A protein surface that mixes oily side chains with charged ones sets a binder an awkward problem: covering the first kind helps, while burying the second without a partner is costly. The target here, a bacterial toxin, presented that mixture across a largely helical site.

Target sequence: MKNLKFSRQAVLDIEEIYLYGFINFGEGQADSYASRMQKNLEIISSNPDIGRLDSRINPAIHRFDFARHAIFYDVTDSEIIIIRILHITMDFLQHLSQN

The starting design was a helical minibinder of 89 residues: MSEELEREVREALREVGERFLPEDPRRFFEDEELRREAAAYVRSRFPRLIARGYRLASSLYPDASPEFKRILAIGWFLVAVLRYLARRR

Co-folded model of the target and the binder:
């Protein structure tokens, strides 16, 4: 199992997802979604190859879809770095190119 | 909860609300830059409150990574700010 790390933008993505869920669907739904997200992040940590490389994105990045979000991540020798967690309706190229 | 901690919570809710939240809380949800600024401010300004949220996250999600728990702690704090402002209006 590799160490799981989050980019600065991924940190903000998770906070926004939780806030969105809370405002629109209530605390129970937001907590449930966070729990499911945590479990899927553990799956990626244990089996990084489960995400597919999306070569339409340059440079290529691993993508794993979870519910209504896509998890984008890089794998190094010792770490898995969550780059972004974006809603499936977003323009991934625009959001992944942001600093 | 100690009196010092409760005072810190009240100060934090007032301070973040005054700095970052618009009169319409829905606008806060829709404005990504405002949310990013508020979250960054909270991380740097109120570390004790984030540590409390981390302990709560640890009881709810014991198997989650420490970094994920810290992220949720900030999300919960931002929700608390929205509730505080909604009550005052």
């Amino acid at each position: 199992m590799k160490n799981l790390k989050f980019s600065r933008q991924a940190v903000l993505d998770i906070e926004e997802i939780y806030l969105y869920g809370f405002i629109n669907f209530g605390e129970g739904q937001a907590d449930s979604y966070a729990s499911r997200m945590q479990k899927n992040l553990e799956i990626i940590s244990s089996n990084p190859d489960i995400g597919r490389l999306d070569s339409r994105i340059n440079p290529a990045i691993h993508r794993f879809d979870f519910a209504r979000h896509a998890i984008f991540y890089d794998v190094t020798d010792s770490e898995i770095i969550i780059i972004r967690i974006l809603h499936i309706t977003m323009d991934f190229l625009q959001h992944l190119s942001q600093n | 909860m100690s009196e010092e901690l409760e005072r810190e919570v009240r100060e934090a809710l007032r301070e973040v609300g005054e700095r970052f939240l618009p009169e319409d809380p829905r606008r806060f949800f829709e404005d990504e830059e405002l949310r990013r600024e508020a979250a960054a401010y909270v991380r740097s300004r109120f570390p004790r409150l984030i540590a409390r949220g981390y302990r709560l996250a640890s009881s709810l999600y014991p198997d989650a990574s420490p970094e994920f728990k810290r992220i949720l702690a900030i999300g919960w704090f931002l929700v608390a700010v929205l509730r505080y402002l909604a009550r005052r209006r």

All structures and binding effects described here were predicted by computation, and none was measured in the lab. A script chose the mutations, making each candidate from the best design so far, called the baseline.

The first candidate carried Leu72Met, in the binder's fifth helix. Leu72 had no assignable contacts, because the starting design could not be placed reliably on the toxin. The mutation was expected to enhance affinity and entered the baseline. Met72 lay against the target's Tyr18 and Ala34, where a flexible, unbranched side chain may have fitted more easily than leucine.

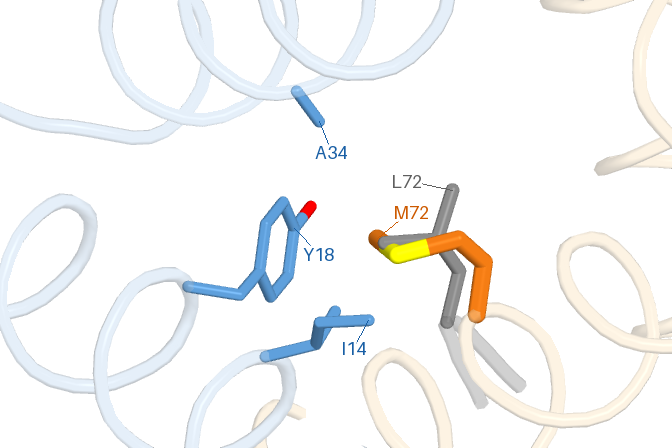
Leu72Met near target Ile14, Tyr18 and Ala34, with the old side chain gray, the new one orange and target residues blue. Dashes in these pictures mark polar contacts in a single prediction; the text goes by what most predictions agree on, which may be fewer bonds.

Arg36Lys changed a third-helix residue that had no consistent partner on the toxin. This candidate underperformed in silico and was dropped. Its position on the target became uncertain, a result the contacts did not explain.

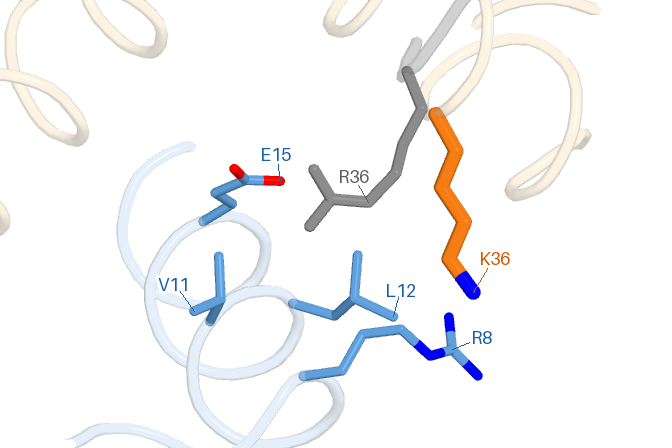
Arg36Lys laid onto the earlier pose, near target Arg8, Val11, Leu12 and Glu15.

Glu67Gln and Val79Phe came together in the fifth helix, where Glu67 had touched the target's Phe6, and Val79 its Tyr18 and Phe22. The pair was predicted to weaken binding greatly. No dependable complex emerged. A ring at position 79 might have crowded the target's aromatics, but neither mutation was tested alone.

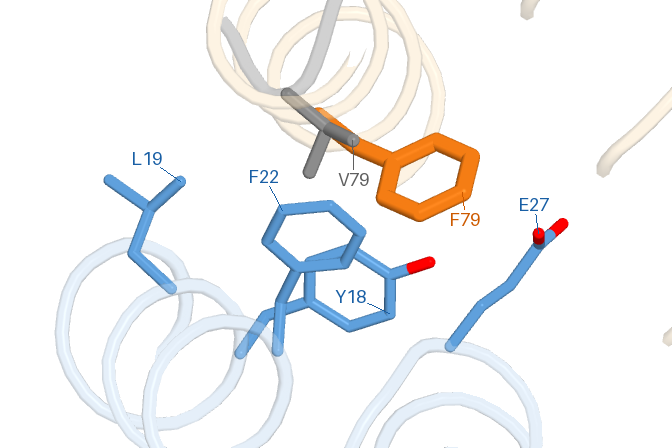
Val79Phe beside target Tyr18, Leu19, Phe22 and Glu27.

Phe68Ala removed a fifth-helix ring that nestled among the target's Ile14, Gln38 and Leu41. Expected affinity fell sharply, and the binder lost its defined placement. Alanine's methyl group probably left empty a largely nonpolar space that the ring had filled.

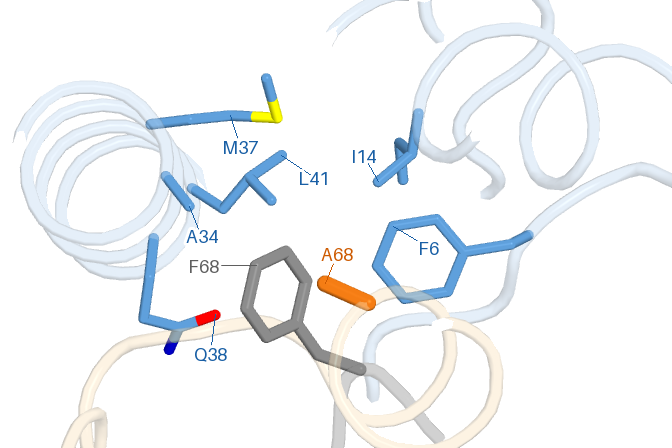
Phe68Ala laid onto the earlier pose, among target Phe6, Ile14, Met37, Gln38 and Leu41.

In the loop before that helix, Ala64Gln enlarged a residue resting against the target's Gln38. It was predicted to be very harmful. The binding arrangement was no longer clear, perhaps because the loop sat too close to the toxin for a longer side chain.

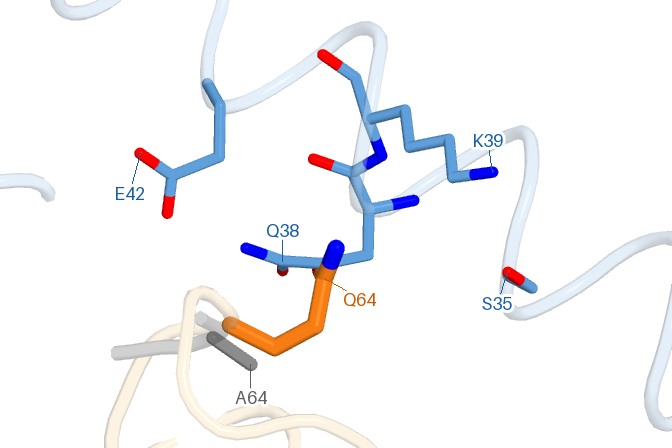
Ala64Gln laid onto the earlier pose, near target Ser35, Gln38, Lys39 and Glu42.

Val79Pro replaced the valine lying against the target's Tyr18 and Phe22. The candidate underperformed in silico and could not be positioned with confidence. Proline lacks a backbone hydrogen bond donor, so it likely disturbed the fifth helix.

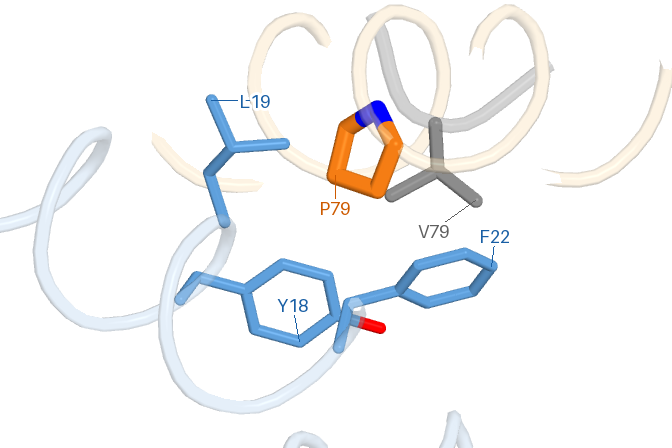
Val79Pro beside target Tyr18, Leu19 and Phe22.

Met72Phe put a ring where methionine met the target's Tyr18 and Ala34. This was expected to reduce affinity greatly, so methionine stayed. As with leucine, no reliable complex formed in the model, suggesting that shape and flexibility mattered here beyond oiliness alone.

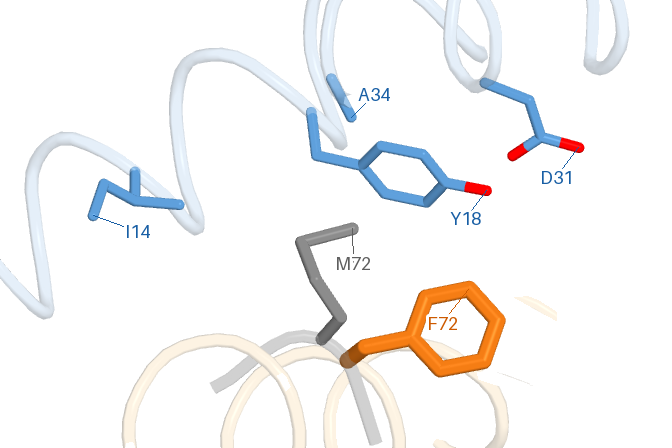
Met72Phe laid onto the earlier pose, near target Ile14, Tyr18, Asp31 and Ala34.

In the second helix, Phe29Glu replaced a ring touching the target's Leu19, Tyr20 and Ile23. The mutation was predicted to be harmful. Glutamate only grazed Ile23, and binder Glu32 lost contact with target Leu12. A charged group was probably a poor cover for this hydrophobic patch.

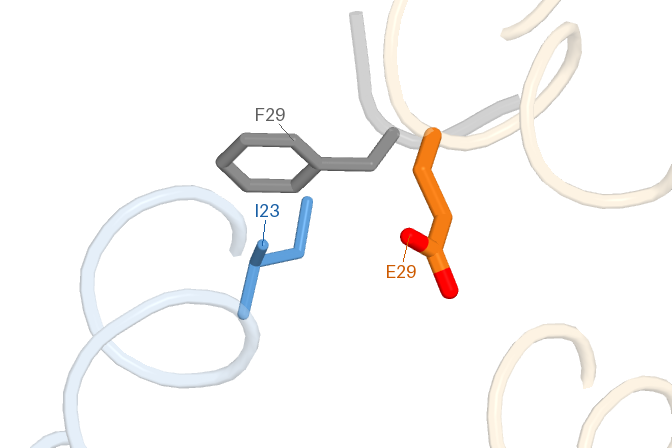
Phe29Glu near target Ile23, with the old binder laid onto the new pose.

Leu78Phe and Leu82Ile altered fifth-helix leucines that both touched the target's Leu19, with Leu82 also reaching Ile23. Together they were predicted to weaken binding. Phe78 scarcely reached Leu19, Ile82 sat against target Phe22 and Ile23, and binder Arg83 gained contact with target Glu27. Poorer coverage of Leu19 was a plausible cause, though this candidate could not separate the two mutations.

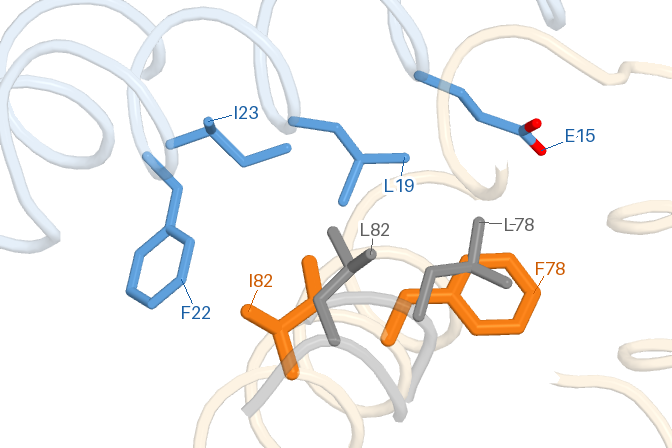
Leu82Ile and Leu78Phe beside target Glu15, Leu19, Phe22 and Ile23.

Ser65Tyr changed a loop residue that lightly brushed the target's Phe6 and Glu42. It underperformed badly in silico, leaving no trustworthy placement. As at neighboring position 64, there may have been too little room for a large side chain.

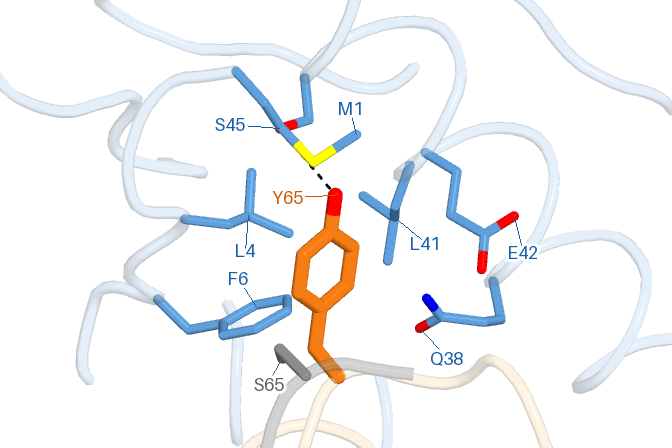
Ser65Tyr among target Leu4, Phe6, Gln38, Leu41 and Glu42.

Glu32Arg reversed the charge of a third-helix residue resting on the target's Leu12. The reversal was predicted to strengthen binding and was carried forward. Arginine kept that contact, hydrogen bonded to target Gln9 and formed salt bridges with Asp13 and Glu16. Binder Arg36 and Glu67 also gained contacts with target Arg8 and Lys5, respectively. Pairing with the acidic patch apparently outweighed any repulsion from the target's nearby Arg84.

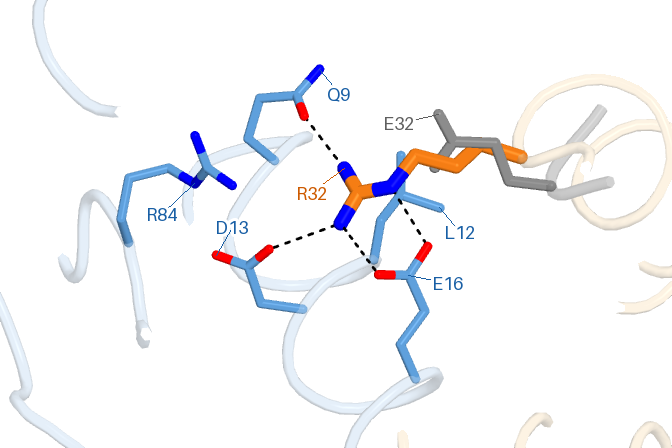
Glu32Arg near target Gln9, Leu12, Asp13, Glu16 and Arg84.

Trp76Phe trimmed a fifth-helix residue that both leaned on the target's Tyr18 and hydrogen bonded to it. This candidate outperformed the baseline in silico by a wide margin and replaced it. Phe76 still touched Tyr18, without the hydrogen bond. Binder Ala64 gained a backbone hydrogen bond to target Gln38, and Glu67 a salt bridge with target Lys5, while Phe29 left target Ile23. The smaller ring may have let the binder settle more favorably.

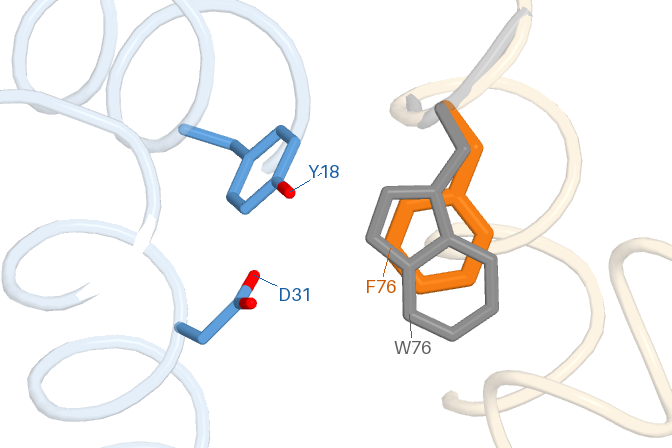
Trp76Phe beside target Tyr18 and Asp31.

Asp63Lys reversed a loop charge that only skimmed the target's Gln38 and Glu42. It was predicted to be harmless but offered no clear gain, so the baseline stood. Lysine remained just as peripheral, which probably explained the indifference, although binder Ala64 lost its backbone hydrogen bond.

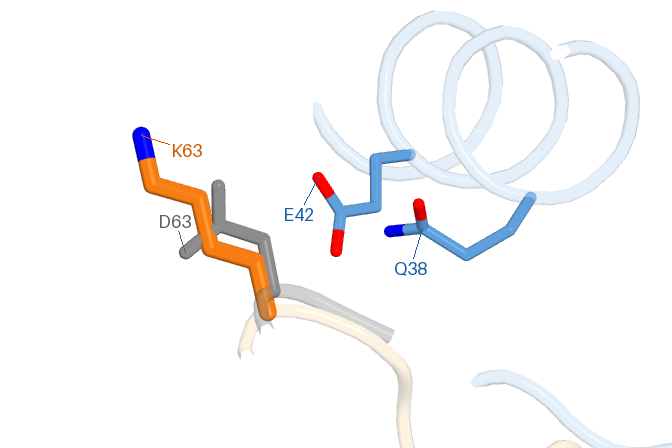
Asp63Lys near target Gln38 and Glu42.

The next candidate combined Arg52Glu, at a fourth-helix position with no lasting target contact, and Gly75Ala, at a fifth-helix position just within reach of target Tyr18. The pair was expected to enhance affinity, and both were kept. Glu52 stayed off the interface, while Ala75 rested on Tyr18 and binder Met72 lost contact with target Ala34. The added methyl may have filled a gap or steadied the helix, but a contribution from Glu52 could not be excluded.

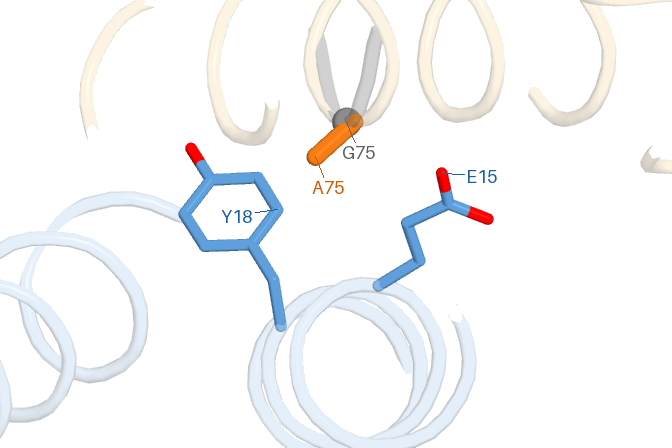
Gly75Ala beside target Glu15 and Tyr18.

Phe76Trp put tryptophan back where phenylalanine lay against the target's Tyr18. The reversion was predicted to be harmful. The hydrogen bond returned, as did the contacts of binder Phe29 with Ile23 and Met72 with Ala34. However, binder Glu67 lost its salt bridge, and Arg36 and Tyr61 parted from target Arg8 and Ala34, respectively. Again, the hydrogen bond seemed not to repay the cost of fitting the larger ring.

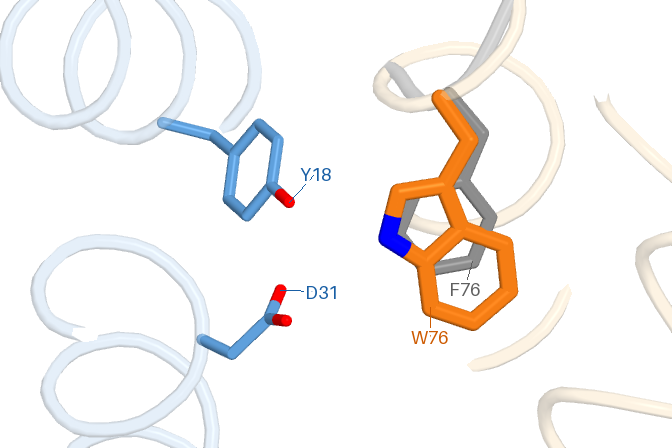
Phe76Trp beside target Tyr18 and Asp31.

Ala75Leu enlarged another of the side chains on the target's Tyr18. A large loss of affinity was predicted. Leucine reached target Glu15 and Leu19 as well as Tyr18, and binder Arg32 and Arg35 gained contacts with the target's acids. Yet binder Phe68, Phe76 and Leu78 lost their hold on Ile14, Tyr18 and Leu19, respectively. The extra bulk probably acted as a wedge, gaining contacts at its neighbors' expense.

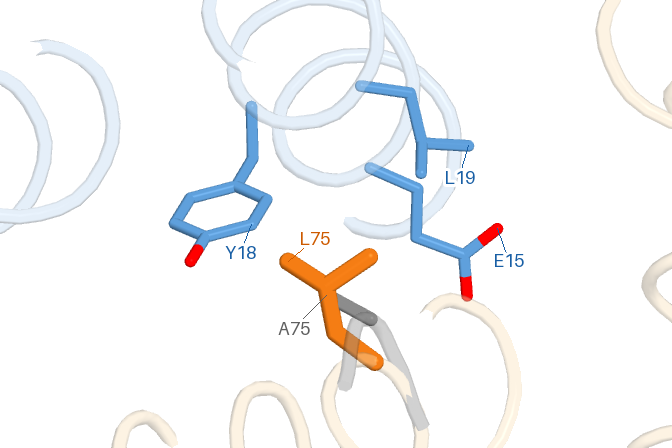
Ala75Leu beside target Glu15, Tyr18 and Leu19.

Leu78Phe then appeared alone, replacing a leucine that now touched the target's Glu15 and Leu19. Predicted binding was essentially unchanged, and leucine was retained. The ring kept the same partners. This hinted that the earlier double mutant had suffered from Leu82Ile or from the combination, though the baseline had changed since.

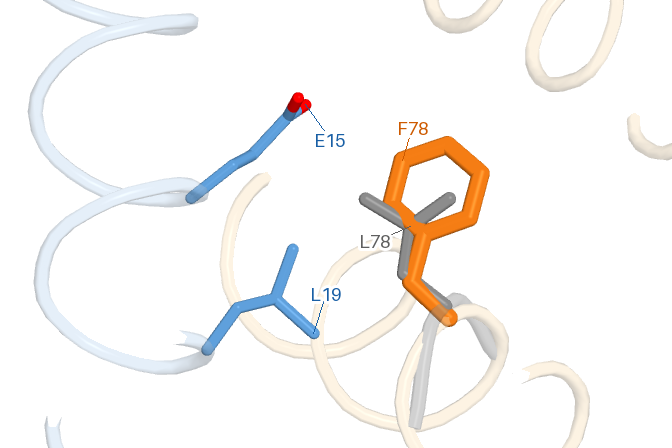
Leu78Phe beside target Glu15 and Leu19.

Ala86Glu added a charge near the end of the fifth helix, where alanine had no stable contact with the toxin. The candidate roughly matched the baseline in silico and was not adopted. Glutamate found no partner either, the likely reason for the tie. Shifts elsewhere, including a new hydrogen bond from binder Arg32 to the backbone of target Leu12 and a lost salt bridge between binder Arg83 and target Glu27, had little net effect.

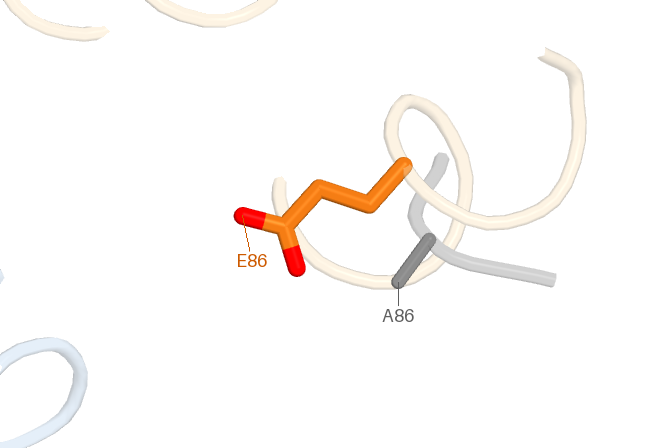
Ala86Glu, with no target residue close enough to be drawn.

The best design overall carried Glu32Arg, Arg52Glu, Leu72Met, Gly75Ala and Trp76Phe. It far outperformed the starting design in silico, and its interface was predicted with confidence.

Final sequence: MSEELEREVREALREVGERFLPEDPRRFFEDRELRREAAAYVRSRFPRLIAEGYRLASSLYPDASPEFKRIMAIAFFLVAVLRYLARRR

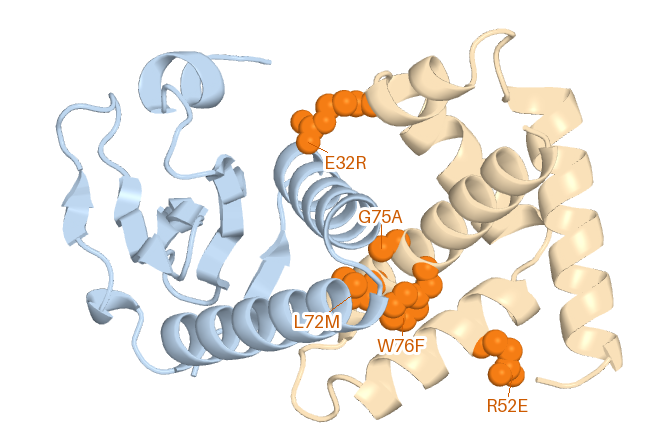
The final complex, with the target pale blue, the binder pale orange and side chains that differ from the start as orange spheres.

The predictions favored a binder that laid a hydrophobic helix face along the toxin. Binder Phe68 supplied a large ring among target Phe6, Ile14, Met37, Gln38 and Leu41, with Ile71 alongside. Around target Tyr18, the preferred set was a flexible Met72, a small Ala75 (adopted together with Glu52), phenylalanine rather than tryptophan at 76, and a compact Val79. Binder Phe29, Leu78 and Leu82 covered the oily stretch of target Leu19, Phe22 and Ile23, with position 78 also tolerating a ring.

Around this core, the predictions favored complementary charges, most clearly binder Arg32 facing target Asp13 and Glu16. In the final model, binder Glu33, Arg35, Glu67 and Arg83 also paired with target Arg8, Glu16, Lys5 and Glu27, respectively. The computed results argued against bulk at binder positions 64, 65 and 75, a ring at 72, proline at 79, an acid at 29, lysine at 36, and shrinking Phe68 to alanine.